# Single swaps in a nanobody designed against ribosomal protein bS6

The target is small ribosomal subunit protein bS6.

Target sequence: MHQYELMVILDPEIDERTVAPSLDKFLNVVRNDGGTIDNVDIWGRRRLAYEINKKSEGIYAVVQLTATGDTTKELDRQLKLSEAVMRTKVLRADEAIAQVAAAQKRADEKAARKAAAAEKTVTEKVGV

Starting nanobody, numbered sequentially along the chain: EVQLVESGGGLVQPGGSLRLSCAASGFTFSDSWMSWVRQAPGKGLEWIGRITDDGSTDYNPSLKSLVTISRDNSKNTLYLQMNSLRAEDTATYYCAKDLKDFIFPGFLAAMEYWGQGTTVTVSS

A model of the two together, with the target as the first chain:
Amino acid sequence: MHQYELMVILDPEIDERTVAPSLDKFLNVVRNDGGTIDNVDIWGRRRLAYEINKKSEGIYAVVQLTATGDTTKELDRQLKLSEAVMRTKVLRADEAIAQVAAAQKRADEKAARKAAAAEKTVTEKVGV
Amino acid sequence: EVQLVESGGGLVQPGGSLRLSCAASGFTFSDSWMSWVRQAPGKGLEWIGRITDDGSTDYNPSLKSLVTISRDNSKNTLYLQMNSLRAEDTATYYCAKDLKDFIFPGFLAAMEYWGQGTTVTVSS
Repeated sequence: MHQYELMVILDPEIDERTVAPSLDKFLNVVRNDGGTIDNVDIWGRRRLAYEINKKSEGIYAVVQLTATGDTTKELDRQLKLSEAVMRTKVLRADEAIAQVAAAQKRADEKAARKAAAAEKTVTEKVGV
Repeated sequence: EVQLVESGGGLVQPGGSLRLSCAASGFTFSDSWMSWVRQAPGKGLEWIGRITDDGSTDYNPSLKSLVTISRDNSKNTLYLQMNSLRAEDTATYYCAKDLKDFIFPGFLAAMEYWGQGTTVTVSS
């Protein structure tokens, strides 16, 4: 299984509060195949860079998930059948996530060395 | 080779302002699309915004009032201006080079290259 990002642009005329529950039903494709939904972020209504279906806005939702490629293909297919869905895109995110995690690990190690140096100074003062 | 180096992070008091810089090399910066992304401790990555090669900006709506992205093509530098900072803005801030002409902003997988990050701590 691999980590993926899904972005969905929805019809701006739907109620934003229905986006999360509607999306969750589609995401059962992932869960039923043994995958996981790692994060769901509803960005809300946004102005589009280009018109889609003669609309200048859309409701954006971003999902991070872990699944097989076949599962993401089926999810994308099901989303494209919905009249509320104007656009979808699924991309594999494994390398980007790994690159950021490595950078965070280096930052944490630097902070730990700095904290250890500060603790040594405090310990000398307190251990009197 | 492509390098992105963030700087300007540090400790700032609540309500304060901070400008982050990202020095770019190894590609034609003036033709690039660039993003800022942050990660709070123990949280996932959060896209802040994007600037195109012609200077058009697009922001995460939850952050739009707090941030401004700009670029100086003569210095190969991307900027993030942050205002009215709060404790929840404590994070590691990354610059990233986006796929050019990709209409879906904020896709982590569409960000070709990442910097190593600069840490901002908002604390009294």

Every structure and every effect on binding described here is a computational prediction, and none has been measured.

## Step 1: G106P

Making G106P in the binder's CDR3 loop lowers predicted binding. Gly106 only grazes target Glu5 and Trp43, yet the proline variant has no reliable placement on the target. Glycine allows backbone angles that proline's ring forbids, so the loop may need that freedom. The starting design remains the incumbent, the best design so far.

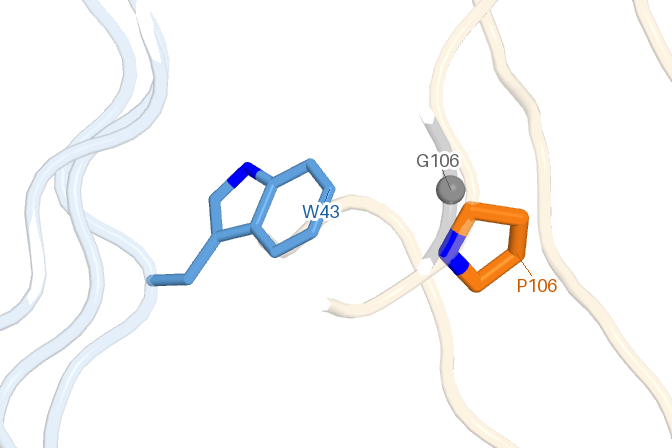
G106P beside target Trp43, with the old side chain in gray, the new one in orange and target residues in blue. In every panel, a dashed line is a polar contact in that particular model; the discussion ignores those that don't recur across predictions.

## Step 2: L108I

The L108I variant's affinity is estimated to be far higher than the incumbent's. In CDR3, Leu108 rests against target Glu5 and forms a backbone hydrogen bond to it. Ile108 keeps the bond, with less evident packing. Elsewhere, binder Ile103 gains contact with target Ile52, while binder Phe102 and Phe107 lose target Lys89 and Leu6, respectively.

These shifts do not readily explain so large a gain. Isoleucine branches next to the backbone and may steady a useful loop shape. L108I is carried forward.

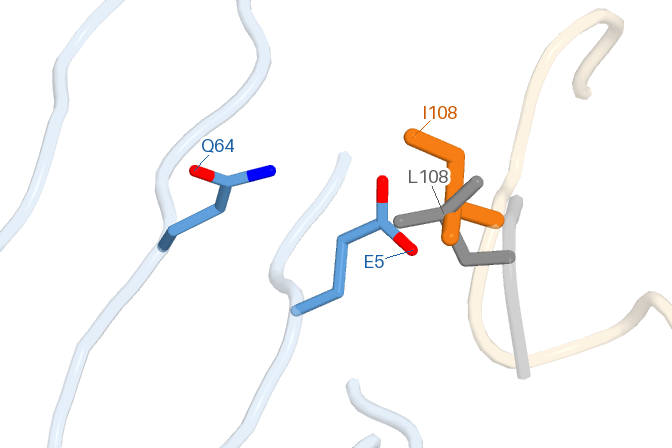
L108I with target Glu5 and Gln64.

## Step 3: A109V

Binding is evaluated for A109V, which is predicted to hurt it severely. CDR3 residue Ala109 makes a backbone hydrogen bond to target Glu5 and sits against Leu91 on a target strand and Ala93 on the following helix. With valine, no dependable binding mode emerges, possibly because two extra methyl groups overfill this space. Ala109 stays.

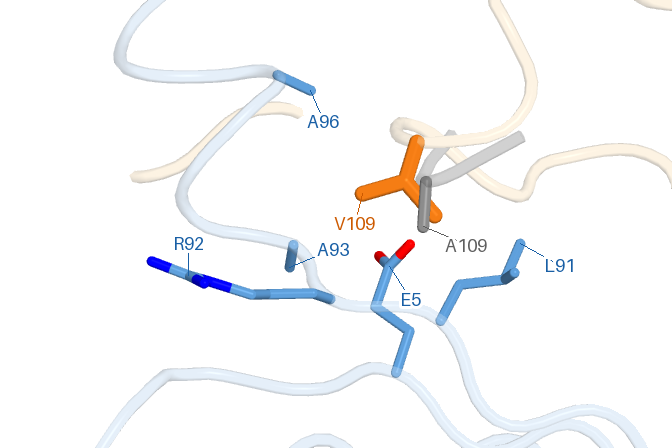
A109V among target Glu5, Leu91, Arg92, Ala93 and Ala96.

## Step 4: G106F

It would seem that G106F leaves predicted affinity far lower. In the incumbent, Gly106 brushes target Glu5 and Met7, whereas Phe106 packs against target Met7, Trp43 and Tyr60. These neighbours would ordinarily suit an aromatic ring, so the contacts do not explain the loss. Together with the proline result, it suggests that the loop relies on glycine's flexibility or small size. Gly106 is retained.

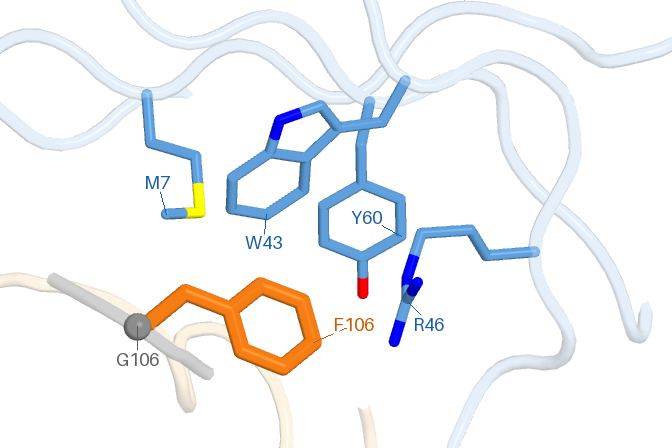
G106F with target Met7, Trp43, Arg46 and Tyr60.

## Step 5: F107M

It seems that F107M, placed in the incumbent, is favorable to modelled binding. Phe107 in CDR3 lies across the target's strands, touching Glu5, Met7, Lys89, Val90 and Leu91. Met107 keeps all of these except Val90, and binder Phe102 regains contact with target Lys89. A flexible hydrophobic chain may follow this surface more easily than a rigid ring. F107M joins L108I in the incumbent.

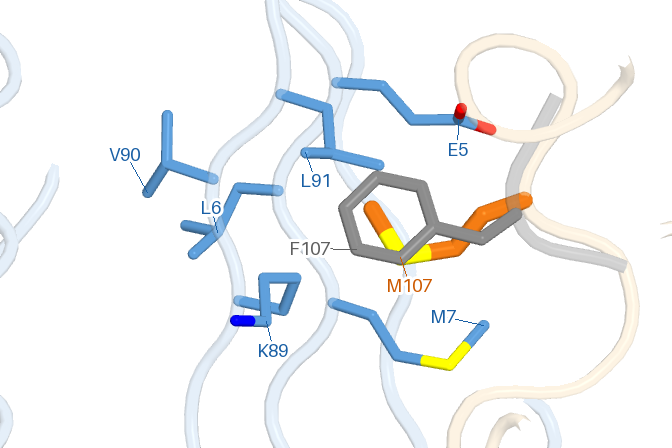
F107M with target Glu5, Leu6, Met7, Lys89, Val90 and Leu91.

## Step 6: Y59E

With Y59E in the binder's CDR2, predicted binding stays about level. Tyr59 and Glu59 both form a backbone hydrogen bond to target Arg46, and the added negative charge yields no salt bridge with that arginine. Binder Trp114 loses contact with target Ala96. An interaction made through the backbone plausibly depends little on the side chain. The incumbent keeps Tyr59.

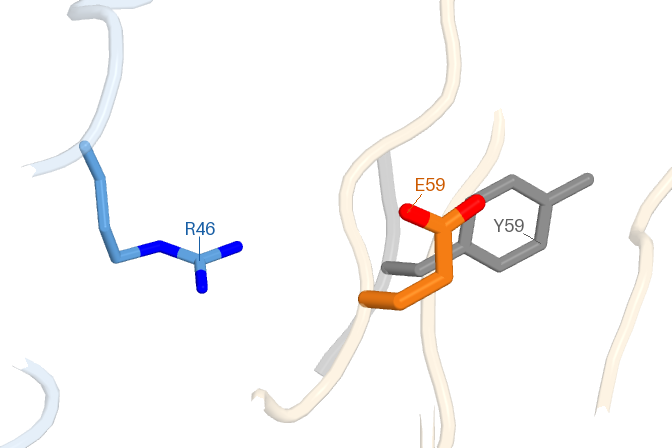
Y59E beside target Arg46.

## Step 7: M107V

The M107V variant's affinity is estimated to be far below the incumbent's. Binder Met107 spans target Glu5, Met7, Lys89 and Leu91, but the valine variant cannot be placed with confidence. Valine is also hydrophobic, yet it is short and branched, and may lack the reach of methionine or phenylalanine. Met107 remains.

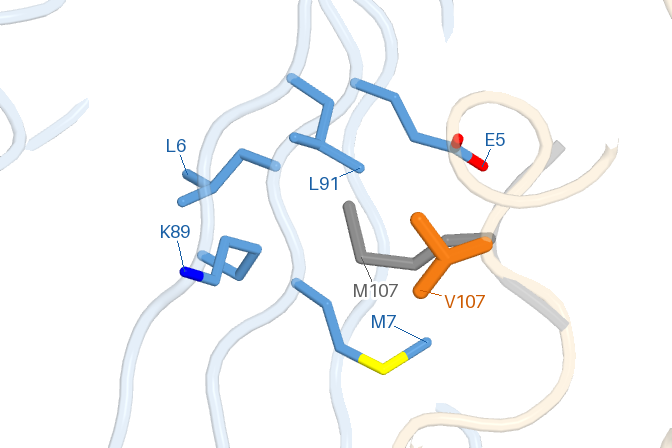
M107V laid onto the earlier design's pose, with target Glu5, Leu6, Met7, Lys89 and Leu91.

## Step 8: F104Y

When binding is computed for F104Y, the swap neither helps nor hurts appreciably. Either ring at this CDR3 position contacts target Met7, Ile9, Arg87, Thr88 and Lys89. The shared aromatic ring probably supplies the packing on these strands, and tyrosine's hydroxyl adds no hydrogen bond to the target. Phe104 is kept.

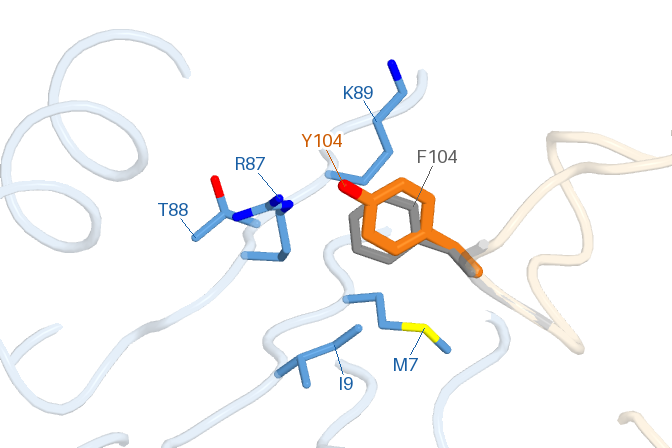
F104Y with target Met7, Ile9, Arg87, Thr88 and Lys89.

## Step 9: A110G

A110G appears to leave predicted affinity higher. Alanine and glycine at this CDR3 position both only skim target Leu91, and the contact changes lie elsewhere. Binder Asp101 gains a salt bridge with target Lys89, binder Ile103 a backbone hydrogen bond to target Tyr60, and binder Ala109 packing against target Glu5. Binder Phe102 leaves Lys89, and binder Ile108 loses its remaining packing on Glu5.

Glycine may let the loop settle so that the new polar contacts can form. A110G is carried forward with L108I and F107M.

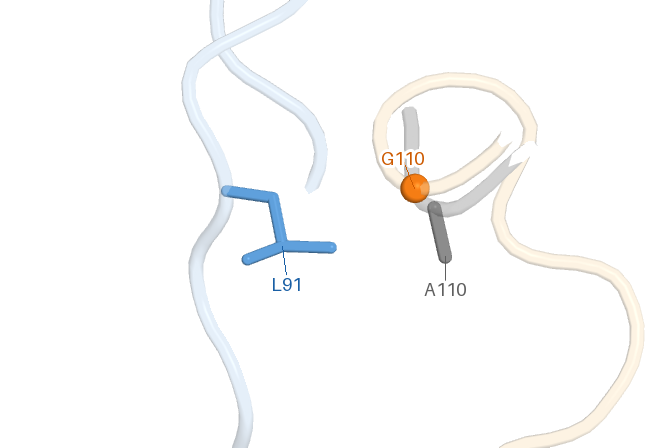
A110G beside target Leu91.

## Step 10: D101P

Placed in the incumbent, D101P seems highly unfavorable to predicted binding. Asp101 in CDR3 pairs with target Lys89, while the proline variant has no well-defined position on the target. Proline both removes the negative charge and constrains the backbone, and either could contribute. Asp101 stays.

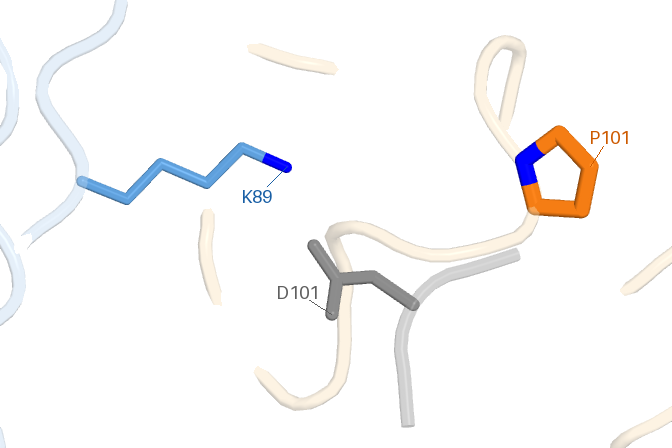
D101P laid onto the earlier design's pose, beside target Lys89.

## Step 11: A109G

If A109G is made in this binder, expected binding stays roughly where it is. Gly109 preserves the backbone hydrogen bond to target Glu5 but gives up alanine's packing against target Glu5, Leu91 and Ala93. Binder Leu45 and Ile108 pick up contacts with target Ile97 and Glu5, respectively, which may compensate. Given the valine result, this position appears to tolerate losing bulk better than gaining it. The incumbent retains Ala109.

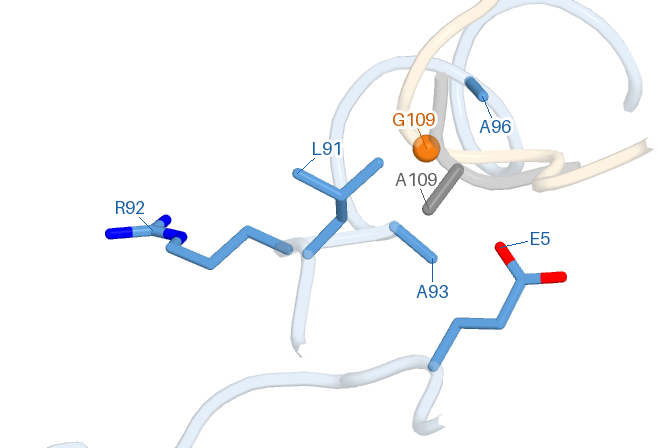
A109G among target Glu5, Leu91, Arg92, Ala93 and Ala96.

## Step 12: D101F

The estimated affinity of the D101F variant is much lower than the incumbent's. A bulky, neutral ring cannot reproduce the salt bridge between binder Asp101 and target Lys89, and no convincing complex is predicted. Proline and phenylalanine differ greatly in shape but both lack the charge, which points to the ion pair as important. Asp101 is again kept.

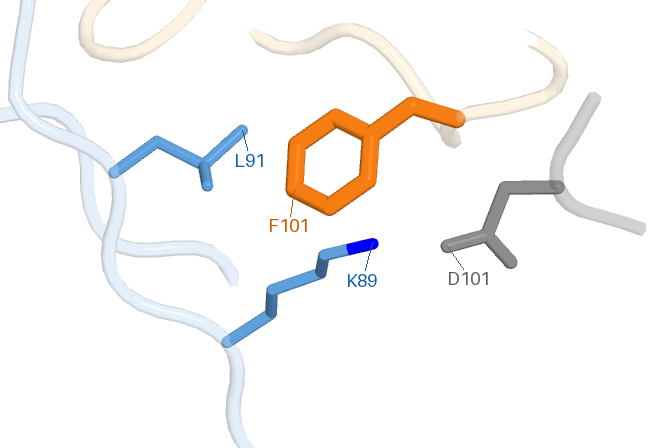
D101F laid onto the earlier design's pose, with target Lys89 and Leu91.

## Step 13: Y113L

Binding is modelled for Y113L, which brings neither a clear gain nor a clear loss. Tyr113, at the end of CDR3, has only glancing contact with Gln99 on the target helix, and Leu113 has no consistent target partner. The ring probably contributes little to the interface. The swap is not carried forward.

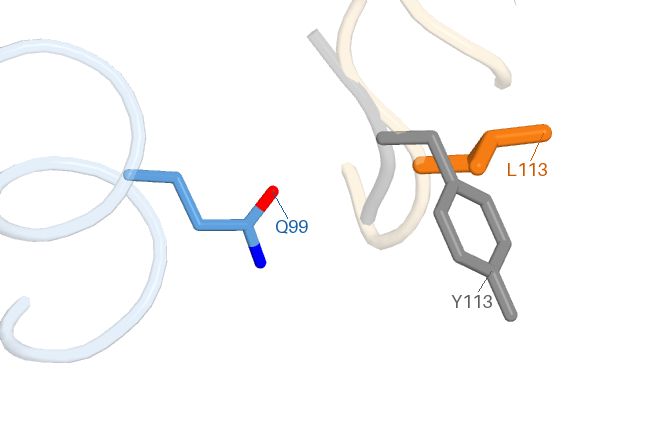
Y113L beside target Gln99.

## Step 14: I103P

It would seem that I103P leaves computed affinity much lower. Ile103 in CDR3 nestles against the target loop residues Tyr50 and Ile52 and forms a backbone hydrogen bond to target Tyr60. Pro103 holds no steady contact. The salt bridge from binder Asp101 to target Lys89 also disappears, and binder Phe104 loses target Ile9 and Thr88.

Elsewhere, binder Leu45 and Asn60 gain hydrogen bonds to target Gln64 and Asp41, respectively, while binder Glu46 comes close to the like-charged Asp41. Such widespread changes suggest that proline distorts the loop and shifts the nanobody on the target. Ile103 remains.

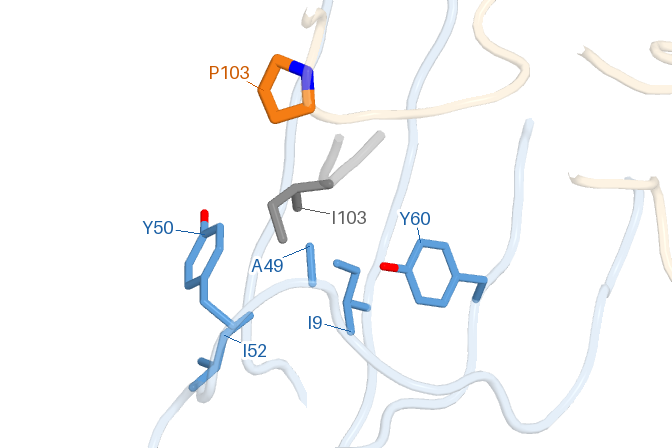
I103P with target Ile9, Ala49, Tyr50, Ile52 and Tyr60.

## Step 15: Y59Q

In the incumbent, Y59Q seems inconsequential for predicted binding. The backbone hydrogen bond from binder Tyr59 to target Arg46 fades to a marginal contact with glutamine, while binder Ser62 gains a hydrogen bond to target Asp41. The new bond may offset the old, or neither may matter much. Tyr59 stays.

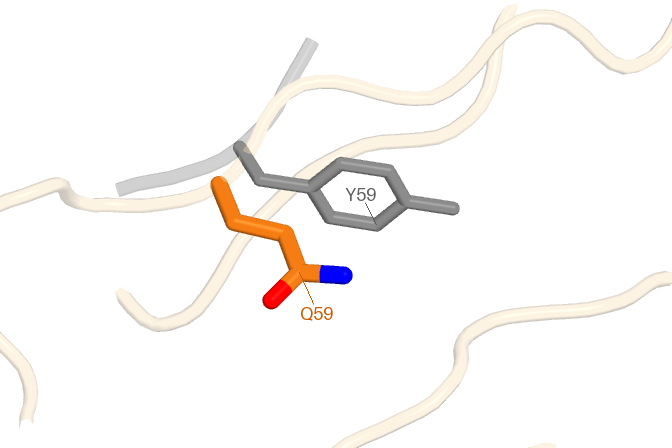
Y59Q, with no target residue close enough to be drawn.

## Step 16: Y59F

Making Y59F leaves predicted binding about the same. Binder Phe59 lacks tyrosine's hydroxyl but retains the backbone hydrogen bond to target Arg46, and binder Ala109 loses its packing against target Glu5. With glutamate, glutamine and phenylalanine all tolerated, the side chain at position 59 appears to contribute little. The incumbent is unchanged.

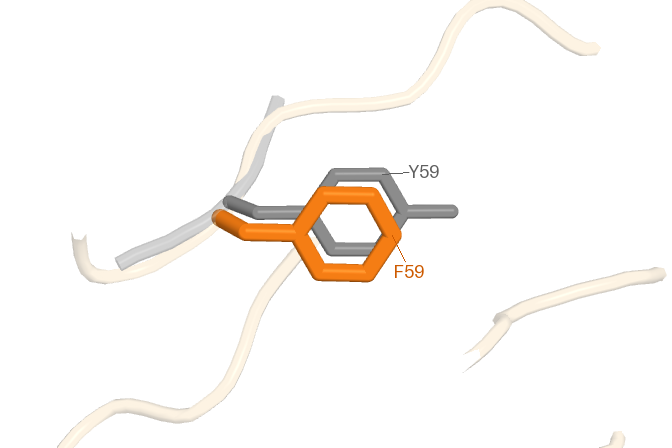
Y59F, with no target residue near enough to appear.

## The best design and what the target favors

The best design in the series carries F107M, L108I and A110G. Its predicted binding is far better than that of the starting design, and its interface is modelled with confidence.

Final sequence: EVQLVESGGGLVQPGGSLRLSCAASGFTFSDSWMSWVRQAPGKGLEWIGRITDDGSTDYNPSLKSLVTISRDNSKNTLYLQMNSLRAEDTATYYCAKDLKDFIFPGMIAGMEYWGQGTTVTVSS

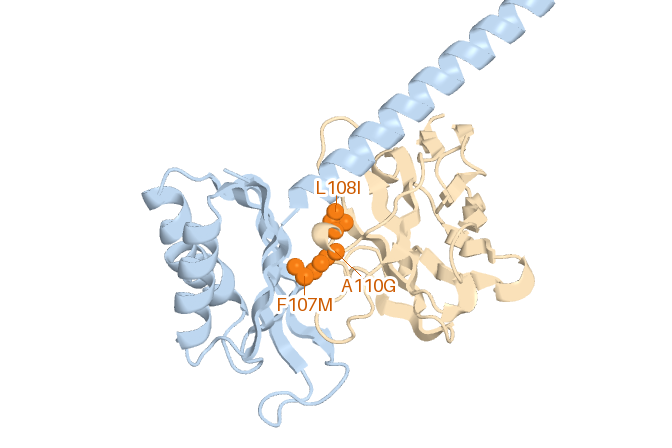
The whole final complex, with the target in pale blue, the binder in pale orange and the side chains that differ from the start as orange spheres.

The predictions favor a CDR3 that lays hydrophobic side chains across the target's strands. An aromatic ring at binder position 104, either phenylalanine or tyrosine, covers target Met7, Ile9 and Arg87 through Lys89. At 107, long, flexible methionine is preferred to phenylalanine, and isoleucine at 103 extends the packing to target Tyr50 and Ile52. Polar contacts accompany this packing: binder Asp101 pairs with target Lys89, and backbone hydrogen bonds link binder positions 108 and 109 to target Glu5 and position 103 to target Tyr60.

Loop shape also appears to matter, since the predictions favor glycine at 106 and 110, isoleucine over leucine at 108, and alanine or glycine at 109. Outside CDR3, binder Asp58 pairs with target Arg46, binder Trp47 and Pro61 meet target Trp43, and binder Leu45, Tyr94 and Trp114 contact the target helix around Val100, although no swap tests these residues. Binder positions 59 and 113 accept the alternatives tried.

The predictions argue against proline at 101, 103 or 106, phenylalanine at 101 or 106, and valine at 107 or 109. They favor keeping the charge at 101, the reach at 107 and small residues at 106 and 109.